The starting design was a nanobody directed at an 8-oxo-dGTP diphosphatase from Magnetococcaceae.

Target sequence: MSAGGAGKPLLLVSAALIEDAAGRVLLTQRKPRAHLPLCWEFPGGKVEAGETPEAALMREMREEVGIEIADLKPWRFVSHDYATFHLLMPLFSCRIASGEPQALDVHAVAWFERDQLRALDWPPADEPLLEALLAQ

Starting nanobody: EVQLQASGGGLVQPGGSLRLSCAASGITLSSYFVSWYRQAPGKQREVVATIGRTGNTYYQDSVEGRFTISRDMAKNTVYLQMNSLKPEDTAVYFCNADRDIYGEENYWGQGTQVTVSS

Predicted structure:
Amino acid sequence: MSAGGAGKPLLLVSAALIEDAAGRVLLTQRKPRAHLPLCWEFPGGKVEAGETPEAALMREMREEVGIEIADLKPWRFVSHDYATFHLLMPLFSCRIASGEPQALDVHAVAWFERDQLRALDWPPADEPLLEALLAQ
Amino acid sequence: EVQLQASGGGLVQPGGSLRLSCAASGITLSSYFVSWYRQAPGKQREVVATIGRTGNTYYQDSVEGRFTISRDMAKNTVYLQMNSLKPEDTAVYFCNADRDIYGEENYWGQGTQVTVSS
């Protein structure tokens, strides 16, 4: 069951759950838009034609955050229905293999303690992932 | 039917204050990212302040420290307190309620004119 024909398109986005040794979570903040600036989210991006979700995530982490990631393991996925498209977003737990996170093509990147996560503003589509993460 | 009613604009002298109100019916504003935008003649509409669903607030640099966005959940209303007004704050101000970053539920109020001049 895929996007096509007269139905609305599928948007495939890969995202990363990256934790440090202290259990902090790495998040990125989108560059401001006209009406919803500065929402925090799991790092990631759109899967392009010809890419696997894993390859897209590795590419996005280099381009947006300046890191190499490794040991990608499927963790959860989001399936969320929007008016003009359907979002499918696999999340992979992974580790930083090299580099230090930098805001290369995002507004900000930062490490957060788990007790700080609920106070952030999240996209509604990401809220089930937040709940799953905090239930661990 | 969803309606956002923006009010409270007017003419003030430089250094003055105004309080804008955005009252909603048909939706519960605390479930939305609520923003005030402004548009001066010949310019693009720009975001001035946003209050997120958790109550966090965000401000454009040029207004931070002078403007305060807040909400009253009992009245289903979001406010913009504008202090130390400058001529460059002159614009039509609009409120906006947005559920998600992809614009799934995105509502606009009609504008209210703010004019700062002597």

Residues are numbered sequentially along each chain, without an antibody numbering scheme. All structures and effects on binding described here were computed, not measured.

The nanobody sat on a surface formed largely by target loops. In CDR1, Phe33 lay against the target's Leu36, Cys39 and Asp121. CDR2 made mostly polar contacts, with Arg53, Thr54 and Asn56 hydrogen bonding along the target stretch from Ala119 to Trp122. In CDR3, Ile101 nestled among the target's Arg30, Leu36, Cys39 and Pro123, while Asp100, Tyr102 and Glu104 gathered around its Tyr82.

## Design 1: N106E

With N106E in place, the binder appeared to match the starting design in predicted binding. Asn106 in CDR3 had only grazed the target's His35, and glutamate found no lasting partner. The binder's Glu104 gained a contact with target Thr84, but the substitution was not kept.

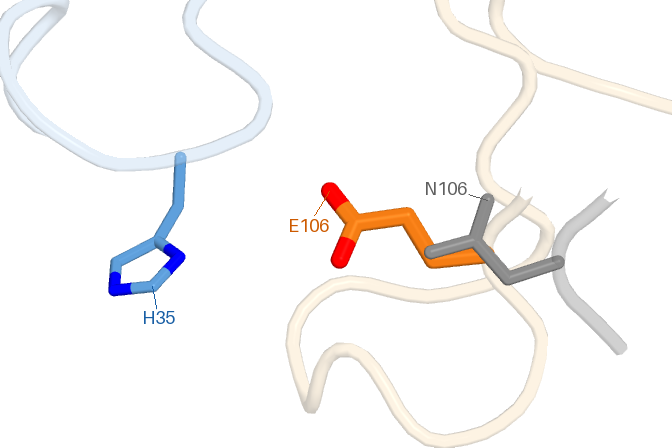
N106E beside target His35, with the old side chain gray, the new one orange and target residues blue. In every panel, a dashed line is a polar contact in that particular model; some don't hold up in repeat predictions, and the text doesn't count them.

## Design 2: F33I

According to the structural model, F33I left binding about unchanged. Isoleucine preserved this CDR1 position's contacts with target Leu36 and Cys39 but lost Asp121. Elsewhere, the binder's Asp98 gained a hydrogen bond to the Leu36 backbone and its Thr54 lost one to Ala119, among other shifts that may have cancelled out. Phe33 stayed.

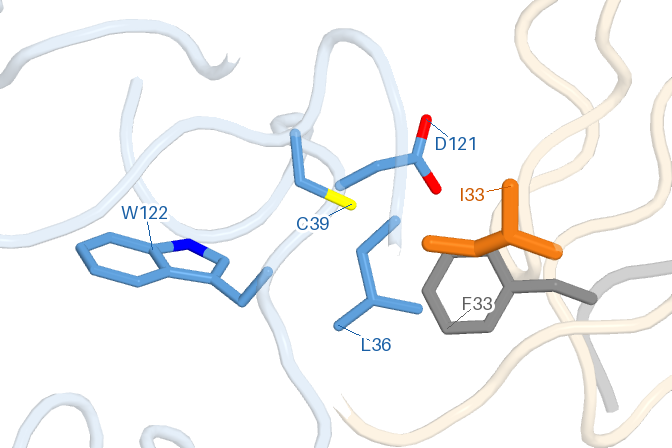
F33I with target Leu36, Cys39, Asp121 and Trp122.

## Design 3: F33D

F33D, placed in the starting design, seemed highly unfavorable to predicted binding. The complex could not be modelled with confidence. Aspartate would remove the nonpolar surface covering target Leu36 and Cys39 and bring a negative charge near Asp121, either of which could explain the loss.

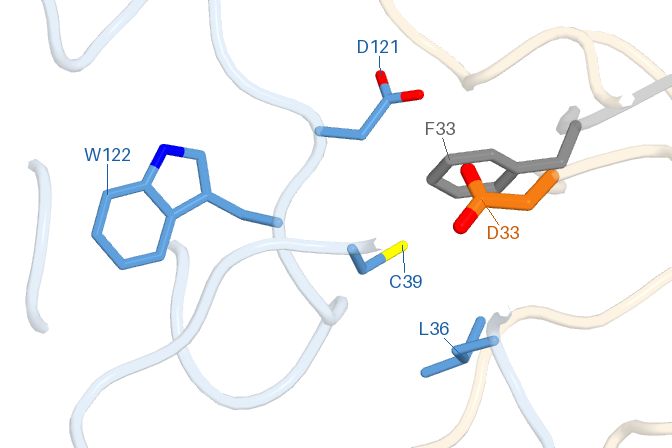
F33D with target Leu36, Cys39, Asp121 and Trp122.

## Design 4: D100Q and Y102R

With D100Q and Y102R, the binder was expected to bind far worse, and no reliable arrangement emerged. In CDR3, Asp100 had hydrogen bonded to target Tyr82 and touched Pro124, while Tyr102 had rested against Tyr82 and Phe85. Both substitutions probably disturbed this aromatic patch, but their effects could not be separated.

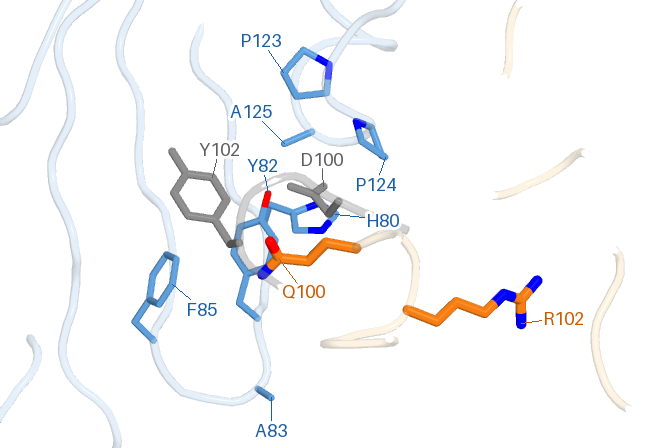
D100Q and Y102R laid onto the earlier pose, near target Tyr82, Phe85 and Pro124.

## Design 5: Y102K

With Y102K alone, the binder appeared to underperform the starting design, and its modelled position was uncertain. Lysine, like the arginine before it, offered a flexible, charged chain where a flat ring had met target Tyr82 and Phe85. The loss of aromatic packing was a likely cause.

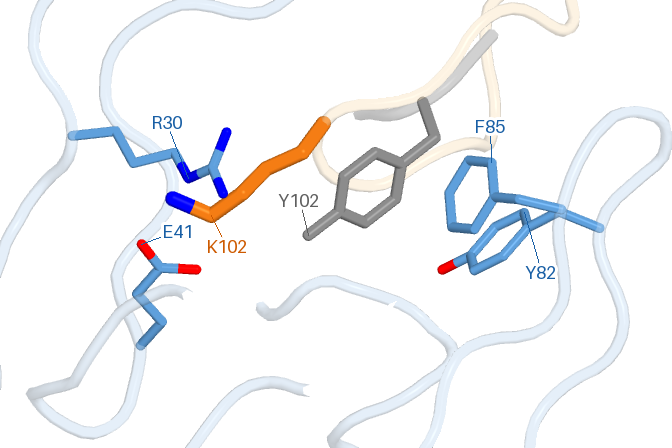
Y102K laid onto the earlier pose, near target Arg30, Glu41, Tyr82 and Phe85.

## Design 6: E104K

According to the model, E104K sharply decreased binding. Glu104 in CDR3 had packed against target Tyr82, and the lysine variant gave no dependable pose. That contact alone hardly explained so large a loss; the charge reversal may have unsettled the loop or its approach to the target.

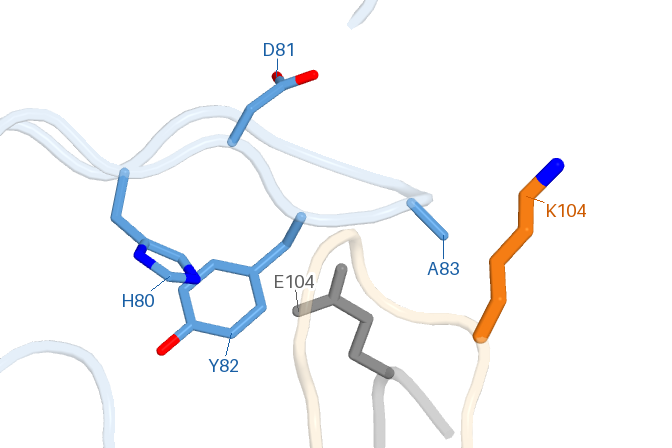
E104K laid onto the earlier pose, near target His80, Asp81, Tyr82 and Ala83.

## Design 7: N56Q and D100Y

Together, N56Q and D100Y seemed very unfavorable to predicted binding, leaving the binder without a clear placement. Asn56 in CDR2 had hydrogen bonded to target Asp121 and the Ala119 backbone, and the longer glutamine might have overshot them. Tyrosine at position 100 might have crowded target Tyr82. Either could have been responsible, and the starting design remained the best design so far.

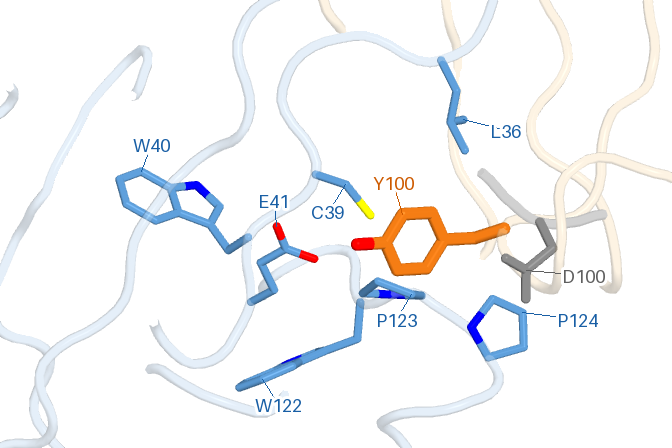
D100Y laid onto the earlier pose, near target Leu36, Cys39, Pro123 and Pro124.

## Design 8: T50L and N106E

With T50L and N106E, the binder was predicted to bind better. Thr50 in CDR2 had scarcely reached target Pro37, whereas leucine packed against both Pro37 and Cys39. Glu106 now hydrogen bonded to target His35. In the framework, Gln44 bonded to target Arg33 and Val47 met Pro37, although the binder's Ile101 lost Cys39.

Since N106E alone had made little difference, the gain probably came from leucine's larger nonpolar surface or from the combination. Both substitutions were carried forward.

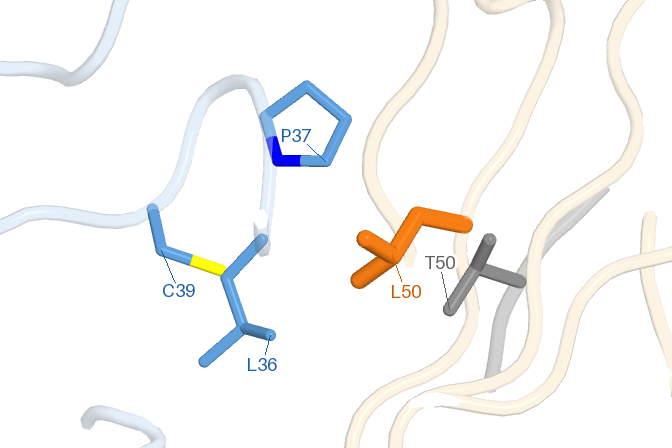
T50L with target Leu36, Pro37 and Cys39.

## Design 9: F33L and I101H

Carrying F33L and I101H, the binder appeared to fall far short of the best design so far, with no trustworthy model of the complex. Phe33 and Ile101 had both touched target Leu36, so this design altered its cover from CDR1 and CDR3 at once. The earlier tolerance of isoleucine at position 33 cast some suspicion on the histidine ring, but neither substitution was tested alone.

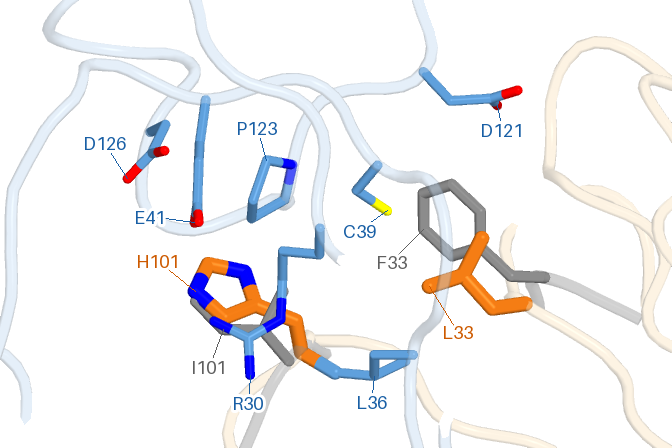
I101H and F33L with target Arg30, Leu36, Cys39, Asp121 and Pro123.

## Design 10: R53D

The model indicated that R53D greatly weakened binding, and it could not place the variant convincingly. Arg53 in CDR2 had formed a salt bridge with Glu127 on a target helix and hydrogen bonded to the Trp122 backbone, while its own backbone bonded to Asp121. Aspartate was presumably too short to keep the side-chain contacts, and its charge would oppose this acidic surface.

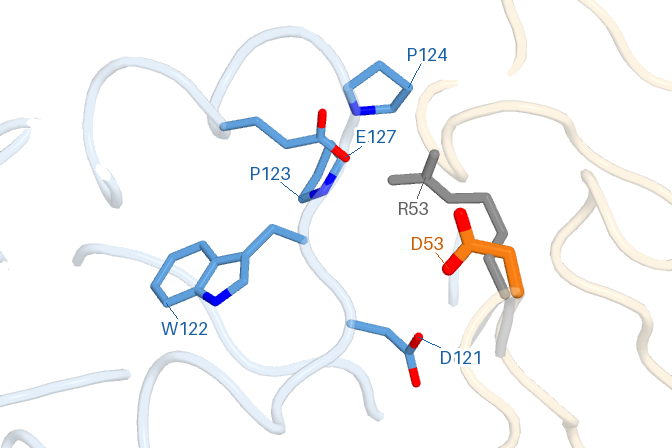
R53D laid onto the earlier pose, near target Asp121, Trp122, Pro124 and Glu127.

## Design 11: D100I

Introduced into the best design so far, D100I seemed strongly unfavorable to predicted binding, and no settled pose was found. Isoleucine could not reproduce the hydrogen bond from Asp100 to target Tyr82, and its branched shape may have fitted poorly beside Pro124. Together with the paired glutamine and tyrosine variants, this suggested a preference for a small, acidic side chain.

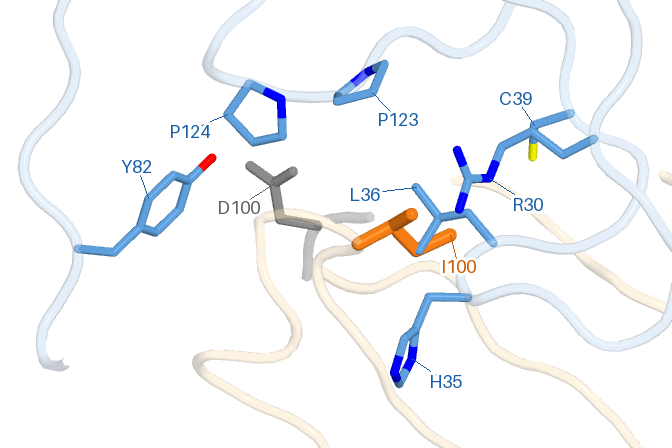
D100I laid onto the earlier pose, near target Tyr82, Pro123 and Pro124.

## Design 12: F33M

With F33M, the binder was expected to bind the target better. Methionine kept the contact with target Leu36 and reached Pro37, giving up Cys39 and Asp121. The binder's Asp98 gained a hydrogen bond to the Leu36 backbone, while its Val47 and Glu104 lost touch with Pro37 and Ala83, respectively. A flexible nonpolar chain may have followed this target loop more closely than a rigid ring. This became the best design so far.

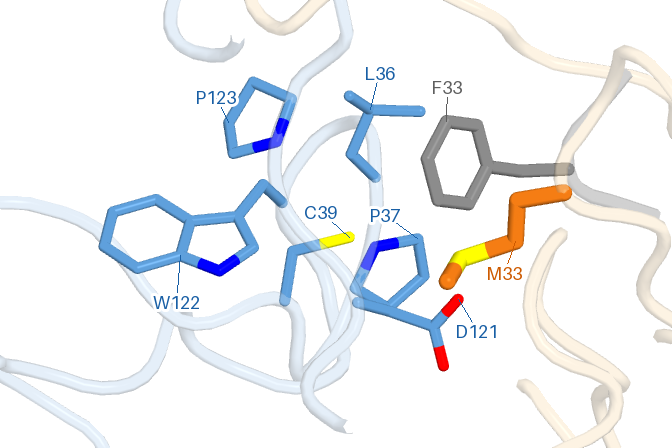
F33M with target Leu36, Pro37, Cys39 and Asp121.

## Design 13: Y58D and I101Y

With Y58D and I101Y in place, the binder appeared much weaker in the prediction, which left its orientation unresolved. Aspartate removed the CDR2 ring that had lain against target Leu38. Tyrosine put a bulky ring where Ile101 had fitted among target Arg30, Leu36 and Pro123. Lost packing, crowding or both could have accounted for the result.

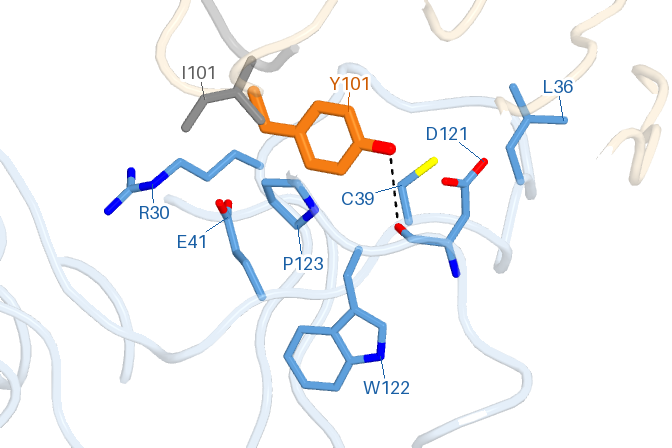
I101Y with target Arg30, Leu36, Glu41 and Pro123.

## Design 14: D98N

According to the model, D98N decreased binding. Asp98 in CDR3 had hydrogen bonded to target His35 and the Leu36 backbone. Asparagine still touched Leu36 but made neither bond, and a bond from the binder's Glu106 to His35 evidently did not compensate. The site seemed to prefer a carboxylate to an amide of similar size, and Asp98 was retained.

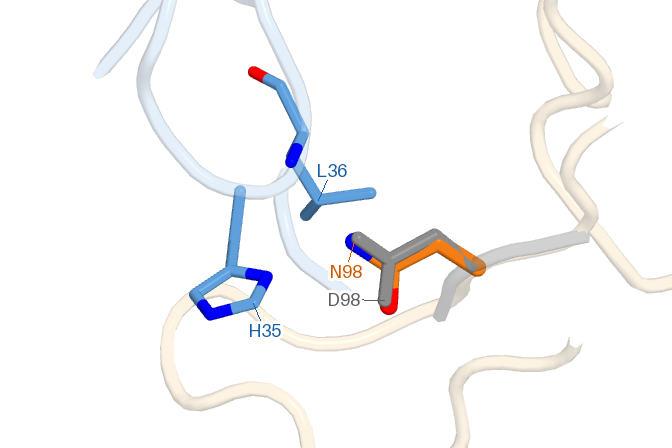
D98N with target His35 and Leu36.

## Design 15: I101E

I101E, placed in the best design so far, seemed favorable to predicted binding. Glutamate preserved isoleucine's packing against target Arg30, Leu36 and Pro123, and its backbone gained a hydrogen bond to Arg30. Its carboxylate lay near the like charges of target Glu41 and Asp126, so the contacts only partly explained the gain. The positive charge of Arg30 may have eased that repulsion. The substitution was kept.

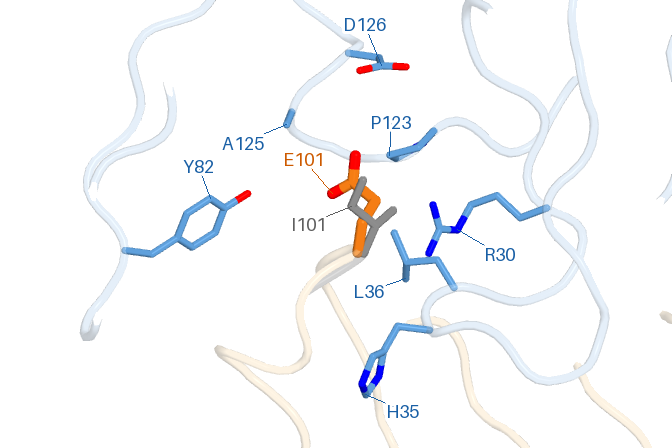
I101E with target Arg30, Leu36, Pro123 and Asp126.

## What the target favored

Design 15, combining F33M, T50L, I101E and N106E, was the best overall. It was predicted to bind far better than the starting design, with moderate confidence in the modelled interface.

Final nanobody: EVQLQASGGGLVQPGGSLRLSCAASGITLSSYMVSWYRQAPGKQREVVALIGRTGNTYYQDSVEGRFTISRDMAKNTVYLQMNSLKPEDTAVYFCNADRDEYGEEEYWGQGTQVTVSS

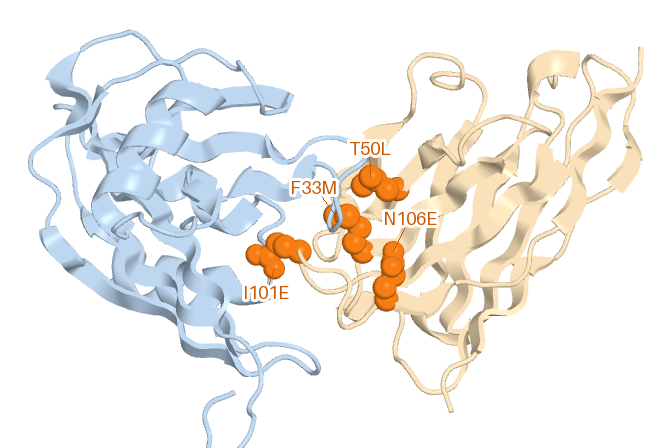
The final complex, with the target pale blue, the binder pale orange and side chains that differ from the start as orange spheres.

The predictions favored nonpolar cover for the target's Leu36 to Cys39 segment, supplied by the binder's Met33, Leu50 and Tyr58, with Asp98 bonding to His35 and the Leu36 backbone. Along the target's Ala119 to Glu127 stretch, they favored a long, positive side chain at binder position 53, accompanied by hydrogen bonds from Thr54 and Asn56. Around target Tyr82 and Phe85, they favored an aromatic residue at binder position 102, flanked by acidic Asp100 and Glu104. Beside target Arg30, glutamate was the preferred residue at binder position 101.

The predictions argued against aspartate at binder positions 33 and 53, lysine at 102 and 104, asparagine at 98 and isoleucine at 100. Rings at position 101 also fared poorly, though only in designs that carried another substitution.